User: My target is a CHRD domain-containing protein from Rhodocyclales. How does the starting minibinder sit on it?

Target: MRKTLTALALTLGLVTAAHAQDPLHFRAQLVGGDLAGNAIATRATGQADFDVIEHETGTAIRFRMNVAGLSNLFMAHIHIAGSGPVANNQPVGPIAFWFVPTVPGTPNSNVADMSEGSLSAGFIMTNAQLVGPLAFDPGNPGSTGVAGLIKAITERRATIVVHTSDLDGTNNQTPGLTGDSPAGELRGLIQ

Starting design: MKILKSVEELKKIDFSKVMSYQLFYHKKSGKYDLIILVDGEIQVLKGISPKNVKVEGDELKIF

Modelled complex:
């Protein structure tokens, strides 16, 4: 018997005011590349979607990312460049958001297993989760936090980078393989 | 951090309070690991059968 149990998985959309600000949407297509702008040959693929929503904490972003064919997921971030548009062959800038590990510097990475597979991830990004150049500053609310991220996206300055490592101390990504590109294996400009 | 022991424990979570999830599919085992952030706490369930979890669009569903 197929039961959708009453403990049915609630969407992240059900925990938010999912109808607040449609149509503000952004996307990233992830392709082989590192944080410095070097092309990386990889079989891994990915894409991400961002919806601007109203949340109890104010304007927020519902984020979803799907990555396939990846091994040795190590870290994943949003990076913010100082100026844009950021071309595929240009550096992406410092980290402004961490989604792997879930809490930066927290030793919970033992669940980010070093095996081949896929990732599906979703986040509700609020001001509190932005760091670095987007760390929320109430004195600069239009350029930091969620509003700052939206501005950076519209200026083509925000890039997702997915990093991989086999933790052997060498960066030796073999073309067409996956899992040993700690400076980044996949990247995608959010636009 | 809380290590969950079963899908039944996962189903007791108030999913309206989940701020993030990461669902890892492991090709070798055919199983999922789930990491969620709920009420400021990371909770983890490893080795989930595909029959017990699905992502549909922007929804994470537990069965």
């Amino acid at each position: 018997m197929r039961k959708t149990l009453t403990a049915l998985a609630l969407t992240l959309g059900l925990v938010t005011a999912a109808h607040a600000q449609d149509p503000l949407h952004f996307r990233a297509q992830l392709v082989g590349g590192d944080l410095a702008g070097n092309a990386i040959a990889t079989r891994a693929t990915g894409q991400a979607d961002f919806d601007v929503i109203e949340h109890e904490t104010g304007t927020a972003i519902r984020f979803r990312m799907n990555v396939a064919g990846l091994s040795n997921l190590f870290m994943a971030h949003i990076h913010i460049a100082g100026s844009g548009p950021v071309a595929n062959n240009q550096p992406v800038g410092p980290i402004a958001f961490w989604f792997v590990p879930t809490v930066p510097g927290t030793p919970n990475s033992n669940v980010a297993d070093m095996s081949e597979g896929s990732l599906s991830a979703g986040f509700i990004m609020t001001n509190a989760q932005l760091v670095g150049p987007l760390a929320f500053d109430p004195g600069n609310p239009g350029s930091t936090g969620v509003a700052g991220l939206i501005k950076a996206i519209t200026e083509r300055r925000a890039t997702i980078v997915v990093h991989t490592s086999d933790l052997d101390g060498t960066n030796n990504q073999t073309p067409g393989l996956t899992g040993d590109s700690p400076a980044g294996e996949l990247r995608g400009l959010i636009q | 951090m809380k290590i969950l022991k079963s899908v039944e424990e996962l189903k007791k979570i108030d999913f309206s309070k989940v701020m993030s999830y990461q669902l890892f599919y492991h090709k070798k085992s055919g199983k999922y690991d789930l990491i969620i952030l709920v009420d400021g706490e990371i909770q983890v369930l490893k080795g989930i059968s595909p029959k017990n979890v699905k992502v549909e669009g922007d929804e994470l569903k537990i069965f």

Reply: The binder's first strand and the following Lys27 pair with the target's backbone from Glu116 to Ile124. Binder Gln22 hydrogen bonds to target Thr102 and the Phe99 backbone, while binder Lys27 and Asp58 form salt bridges with target Glu116 and Arg62, respectively. All structures and binding effects here come from computation, not measurement.

User: Binder Gly57, in the second helix, grazes target Arg64. Is complex formation favoured or disfavoured by G57N?

Reply: Favoured, in the prediction. Asn57 makes no lasting target contact, but the binder shifts, and its Asp58 trades the salt bridge with target Arg62 for a backbone hydrogen bond. The benefit may therefore be indirect. G57N joins the parent sequence.

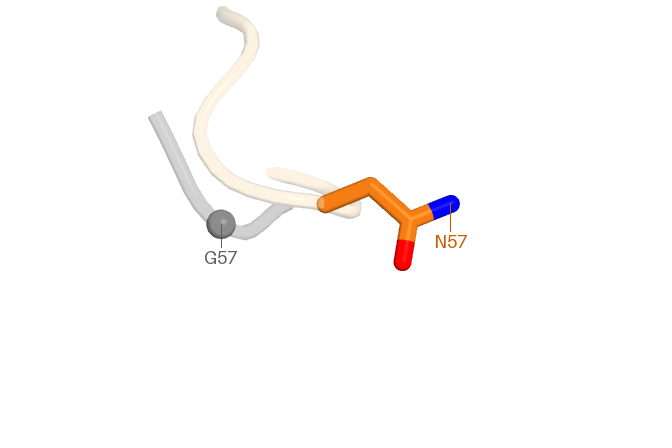
G57N is shown with the old residue gray and the new orange; target residues, blue in other close-ups, are too distant to draw. Throughout, dashed lines are the polar contacts of just the one model drawn; a bond that most other predictions lack is treated as absent in the text.

User: Binder Phe24, in the first strand, rests against target Leu73, Ala112 and Leu119, and Ile35, in the second, against target Val111. What is the expected effect of F24I/I35W?

Reply: It is expected to diminish binding greatly. Ile24 meets target Val111, Met114 and Leu119, and Trp35 meets target Asn110. The binder moves, losing backbone hydrogen bonds to target Glu116 and Arg62. Reshaping these hydrophobic side chains may pull the strand pairing out of line, though neither edit can be singled out. Both are dropped.

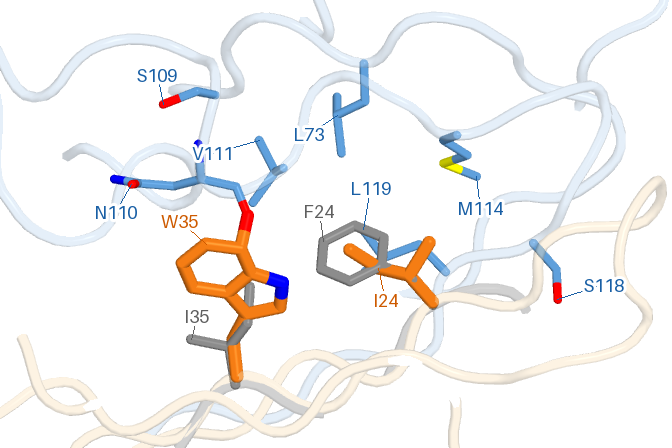
F24I/I35W is shown with target Leu73, Asn110, Val111, Met114 and Leu119.

User: Binder Lys11, in the first helix, has no stable contact; Gln22 bonds to target Phe99 and Thr102 and touches Phe123. Is the interaction likely to be reinforced by K11I/Q22V?

Reply: No, it is predicted to be severely undermined. Ile11 brushes target Met1 and Lys3, Val22 lies against target Val100 and Leu119, and binder Met19 loses target Ile124 as the pose changes. Valine's side chain cannot hydrogen bond, which plausibly contributes. The parent sequence stays.

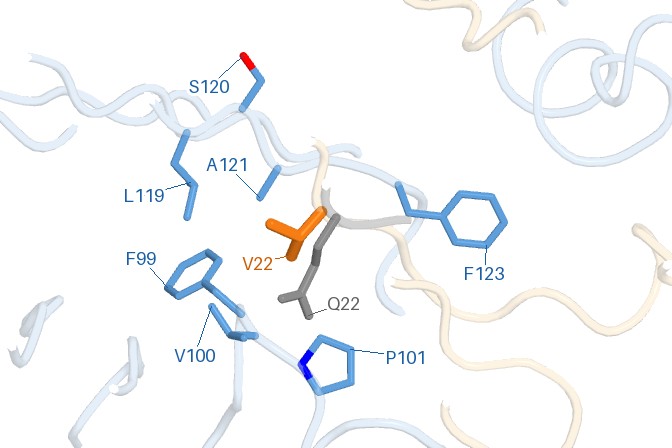
Q22V is shown with target Phe99, Val100, Leu119 and Phe123.

User: Binder Met19 opens the first strand, touching target Ile124 and pairing with its backbone; Glu59, in the second helix, touches target Thr4. Quick check on M19W/E59M: gain, loss, or wash?

Reply: A large predicted loss. Trp19 only skims target Phe123, Ile124 and Gln129, without the backbone bond, and Met59 skims target Leu14 and Val15. Tryptophan may be too bulky for the strand's end, although E59M could share the blame. Neither is kept.

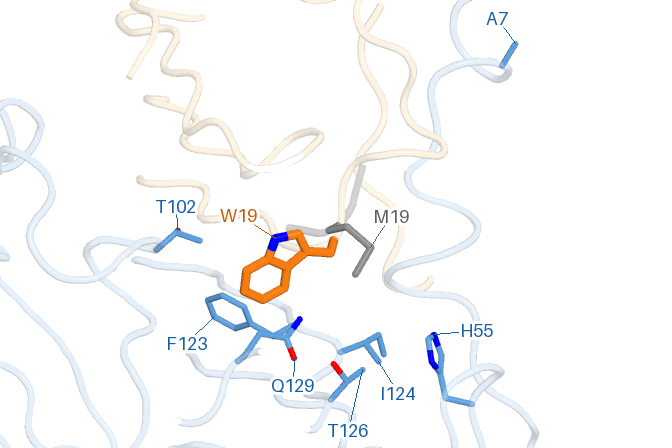
M19W is shown with target His55, Phe123, Ile124 and Gln129.

User: Binder Gln22 still bonds to target Phe99 and Thr102. Should I expect Q22N to leave binding intact, or change it?

Reply: Change it for the worse, as modelled. Asn22 touches target Leu119 but makes neither hydrogen bond, probably because its amide has one carbon less reach. Gln22 stays.

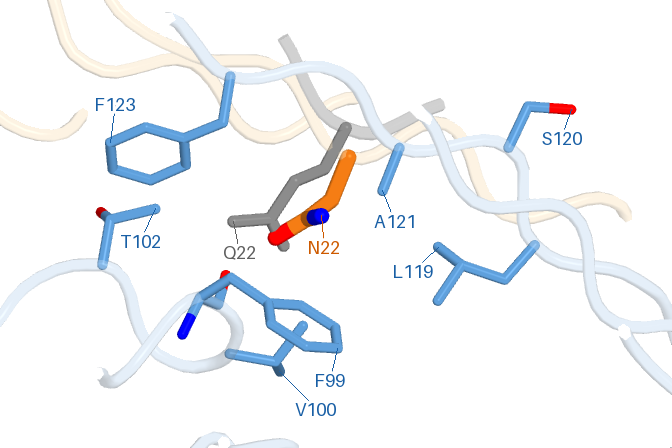
Q22N is shown with target Phe99, Thr102 and Leu119.

User: Binder Glu56, in the second helix, has no persistent target contact. Is binding impaired by E56I?

Reply: Not at all; it is predicted to be enhanced. Ile56 has no persistent contact either, but the binder resettles. Its Tyr21 gains a hydrogen bond to target Ser120 and its terminal Phe63 reaches target Gly122 and Phe123, while its Asp58 gives up bonds to target Arg62 and Arg64. The new contacts may outweigh those lost. E56I is carried forward.

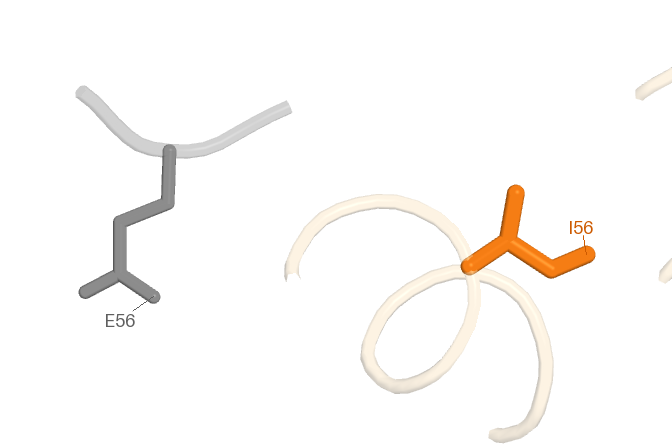
E56I is shown with the old binder overlaid on the new pose and no target residue near enough to draw.

User: In this parent sequence, binder Gln22 keeps its bonds to target Phe99 and Thr102. Is complex formation now favoured or disfavoured by Q22N?

Reply: Neither; predicted formation is about the same. Asn22 retains the bond to target Phe99 and touches Leu119, while binder Phe24 gains target Val100. The shifted pose seems to accommodate the shorter amide. The edit is not adopted.

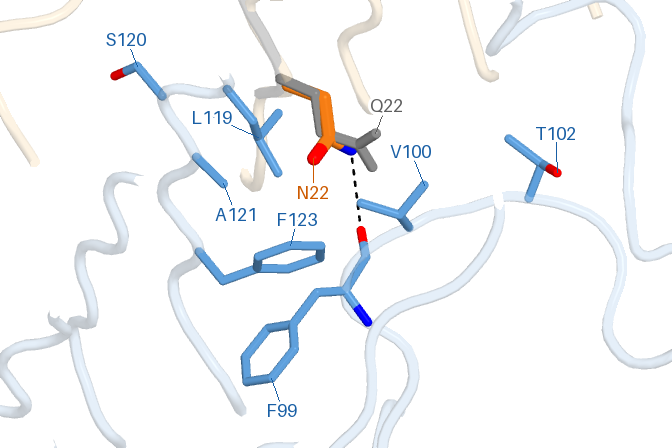
Q22N is shown with target Phe99, Val100, Thr102 and Leu119.

User: Binder Met19 now touches target His55 as well as Ile124. What is the expected effect of M19R?

Reply: Essentially none is expected. Arg19 exchanges that packing for a salt bridge with target Glu56 and keeps the backbone bond to Ile124, which may be what matters most here. Met19 stays.

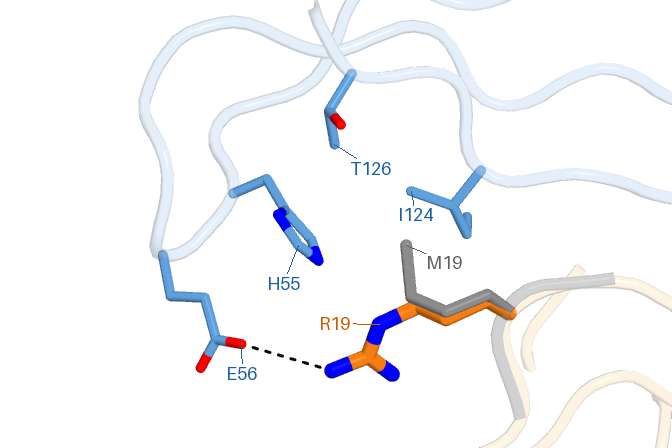
M19R is shown with target His55, Glu56 and Ile124.

User: Starting from those same Met19 contacts, is the interaction likely to be reinforced by M19L?

Reply: No, the prediction leaves it about as is. Leu19 keeps the packing and backbone bond with target Ile124, though binder Phe24 loses target Ala112. Again, preserved strand pairing seems sufficient. The parent sequence is unchanged.

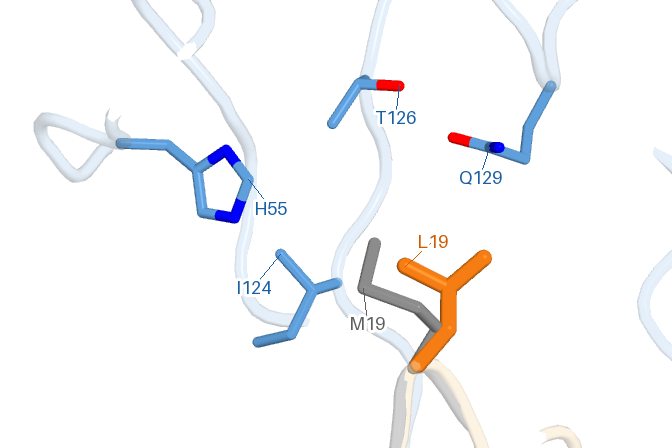
M19L is shown with target His55, Ile124 and Thr126.

User: Binder Tyr21 lies along target Ser120, Ala121 and Gly122, hydrogen bonding to Ser120; Gln43, in the third strand, has no stable contact. Y21F/Q43I: gain, loss, or wash?

Reply: A predicted gain. Phe21 keeps the packing and the backbone bond to target Gly122 without the Ser120 bond, Ile43 makes no lasting contact, and binder Phe24 loses target Ala112. The hydroxyl looks dispensable, but the contacts neither explain the gain nor assign it to one edit. Both enter the parent sequence.

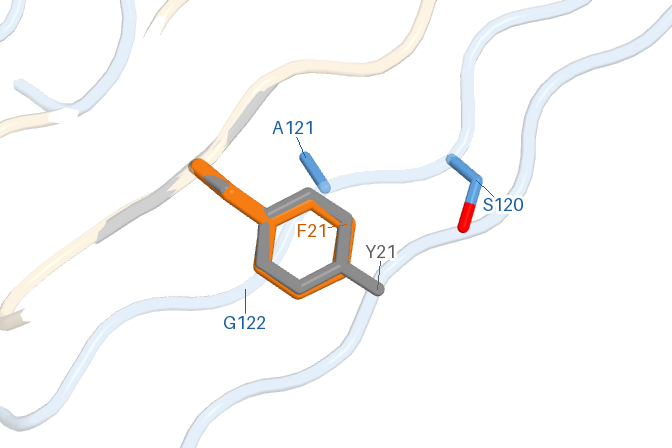
Y21F is shown with target Ser120, Ala121 and Gly122.

User: Binder Met1 has no settled contact, and Lys46, in the third strand, grazes target Asn110. Should I expect M1W/K46N to leave binding intact, or change it?

Reply: Expect a change, much for the worse. Neither new residue engages the target, yet the binder moves and its Phe63 loses target Arg64, Gly122 and Phe123. That loss may be the cost, though the contacts do not explain the movement. The edits are discarded.

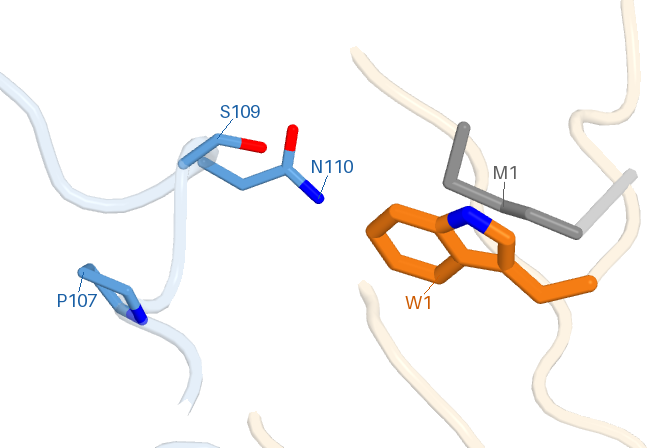
M1W is shown with target Pro107, Ser109 and Asn110.

User: Binder Phe63 nestles against target Arg64, Gly122, Phe123 and Ile124. Is binding impaired by F63Q?

Reply: Yes, heavily, in the prediction. Gln63 only brushes target Arg62 and Arg64. A polar amide probably cannot replace the broad ring on this largely nonpolar patch. Phe63 stays.

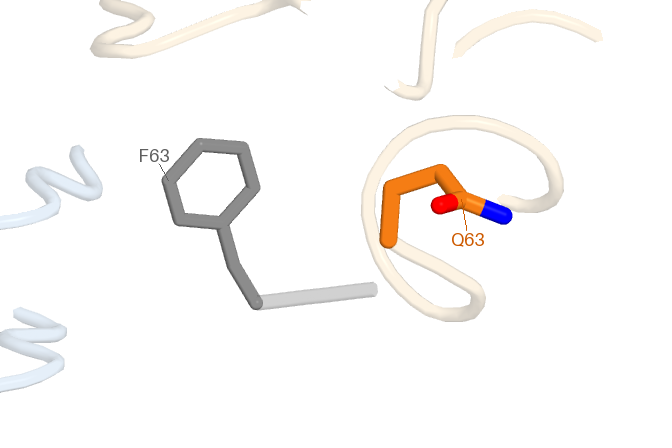
F63Q is shown with the old binder overlaid on the new pose and no target residue within drawing range.

User: Binder Leu37, in the second strand, touches target Thr102, and binder Phe63 covers that same patch. Is complex formation favoured or disfavoured by L37F/F63L?

Reply: Disfavoured, as computed. Phe37 still touches target Thr102. Leu63 makes a backbone hydrogen bond to target Arg64 but packs against Ile124 alone. Leucine's smaller surface is a plausible cause, though L37F may contribute. Neither is retained.

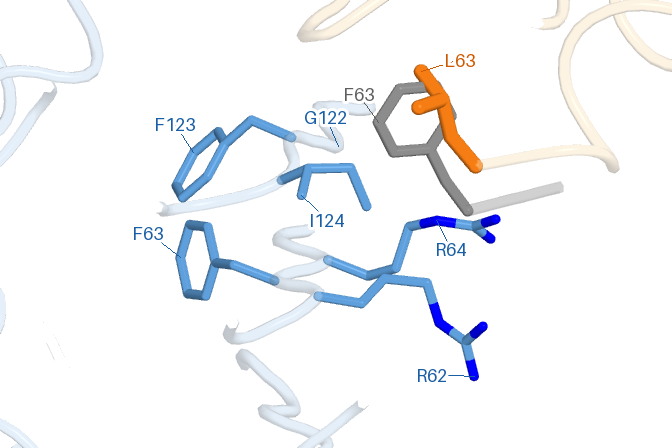
F63L is shown with target Arg64, Gly122, Phe123 and Ile124.

User: Binder Val18, in the loop before the first strand, skims target Ile124, which binder Phe63 also touches. What is the expected effect of V18F/F63L?

Reply: It is expected to diminish binding sharply. Neither new residue holds a target contact, and the shifted binder loses Met19's contact with target His55, despite gains at target Leu10, Arg64 and Asp113. Losing the terminal ring may again matter, but V18F's share is unknown. The parent sequence stands.

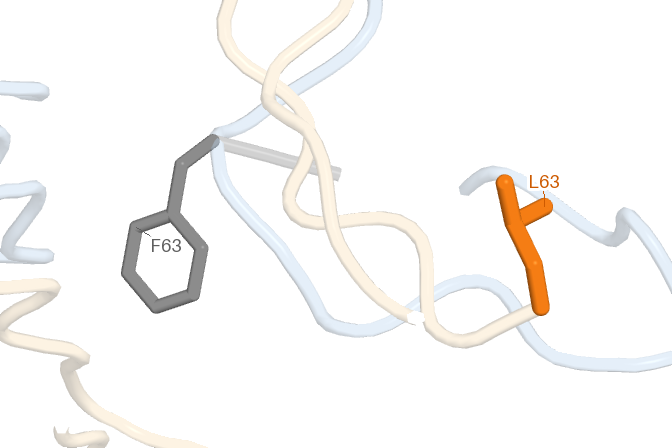
F63L is shown with the old binder overlaid on the new pose and no target residue close enough to appear.

User: Binder Lys27 holds target Glu116 through packing, a backbone bond and a salt bridge; binder Lys46 grazes target Asn110. Is the interaction likely to be reinforced by K27R/K46A?

Reply: No, it is predicted to be greatly undermined. Arg27 keeps the packing and backbone bond but, despite its charge, loses the salt bridge. Ala46 has no lasting contact, and packing on target His55, Gly117 and Ser118 is lost elsewhere. Arginine's geometry may suit this spot less well, though the edits cannot be separated. Both are dropped.

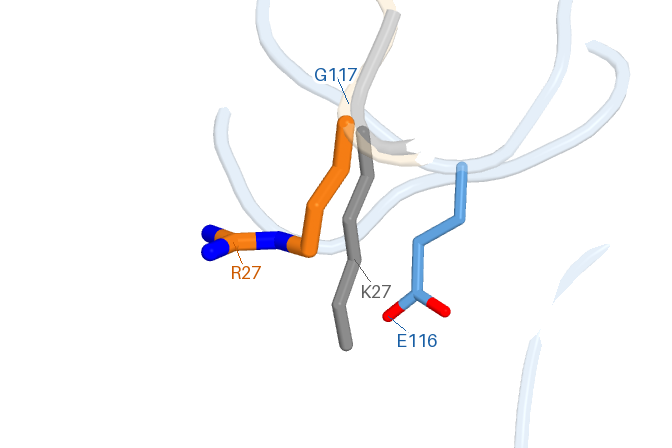
K27R is shown with target Glu116 and Gly117.

User: Which design comes out best overall?

Reply: The one carrying Y21F/Q43I/E56I/G57N. It is predicted to bind far better than the start, with a confidently modelled interface.

Its sequence: MKILKSVEELKKIDFSKVMSFQLFYHKKSGKYDLIILVDGEIIVLKGISPKNVKVINDELKIF

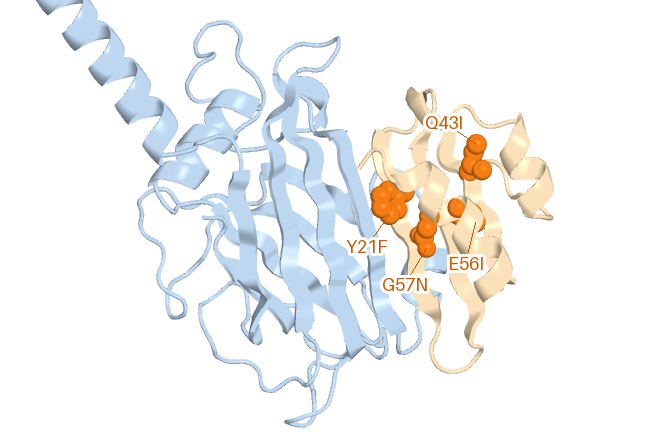
The final complex shows the target in pale blue and the binder in pale orange, with side chains that differ from the start as orange spheres.

User: What does this target want from a binder?

Reply: The predictions favour backbone pairing from binder positions 19, 21, 23, 25 and 27 to target Ile124, Gly122, Ser120, Ser118 and Glu116. Along that binder stretch, they favour an aromatic ring at 21 and a hydrogen-bonding amide at 22, where glutamine is safer than asparagine. Position 19 accepts methionine, leucine or arginine. Paired edits also suggest keeping binder Phe24 and Ile35 for packing and Lys27 for its salt bridge.

Beyond the strand, they favour phenylalanine at binder position 63, covering target Arg64 and Gly122 to Ile124. Binder Ile56 and Asn57 appear to help indirectly, through the pose. They argue against a smaller or polar residue at 63, against anything that breaks the backbone pairing at either end and, less certainly, against tryptophan at 19 or 35.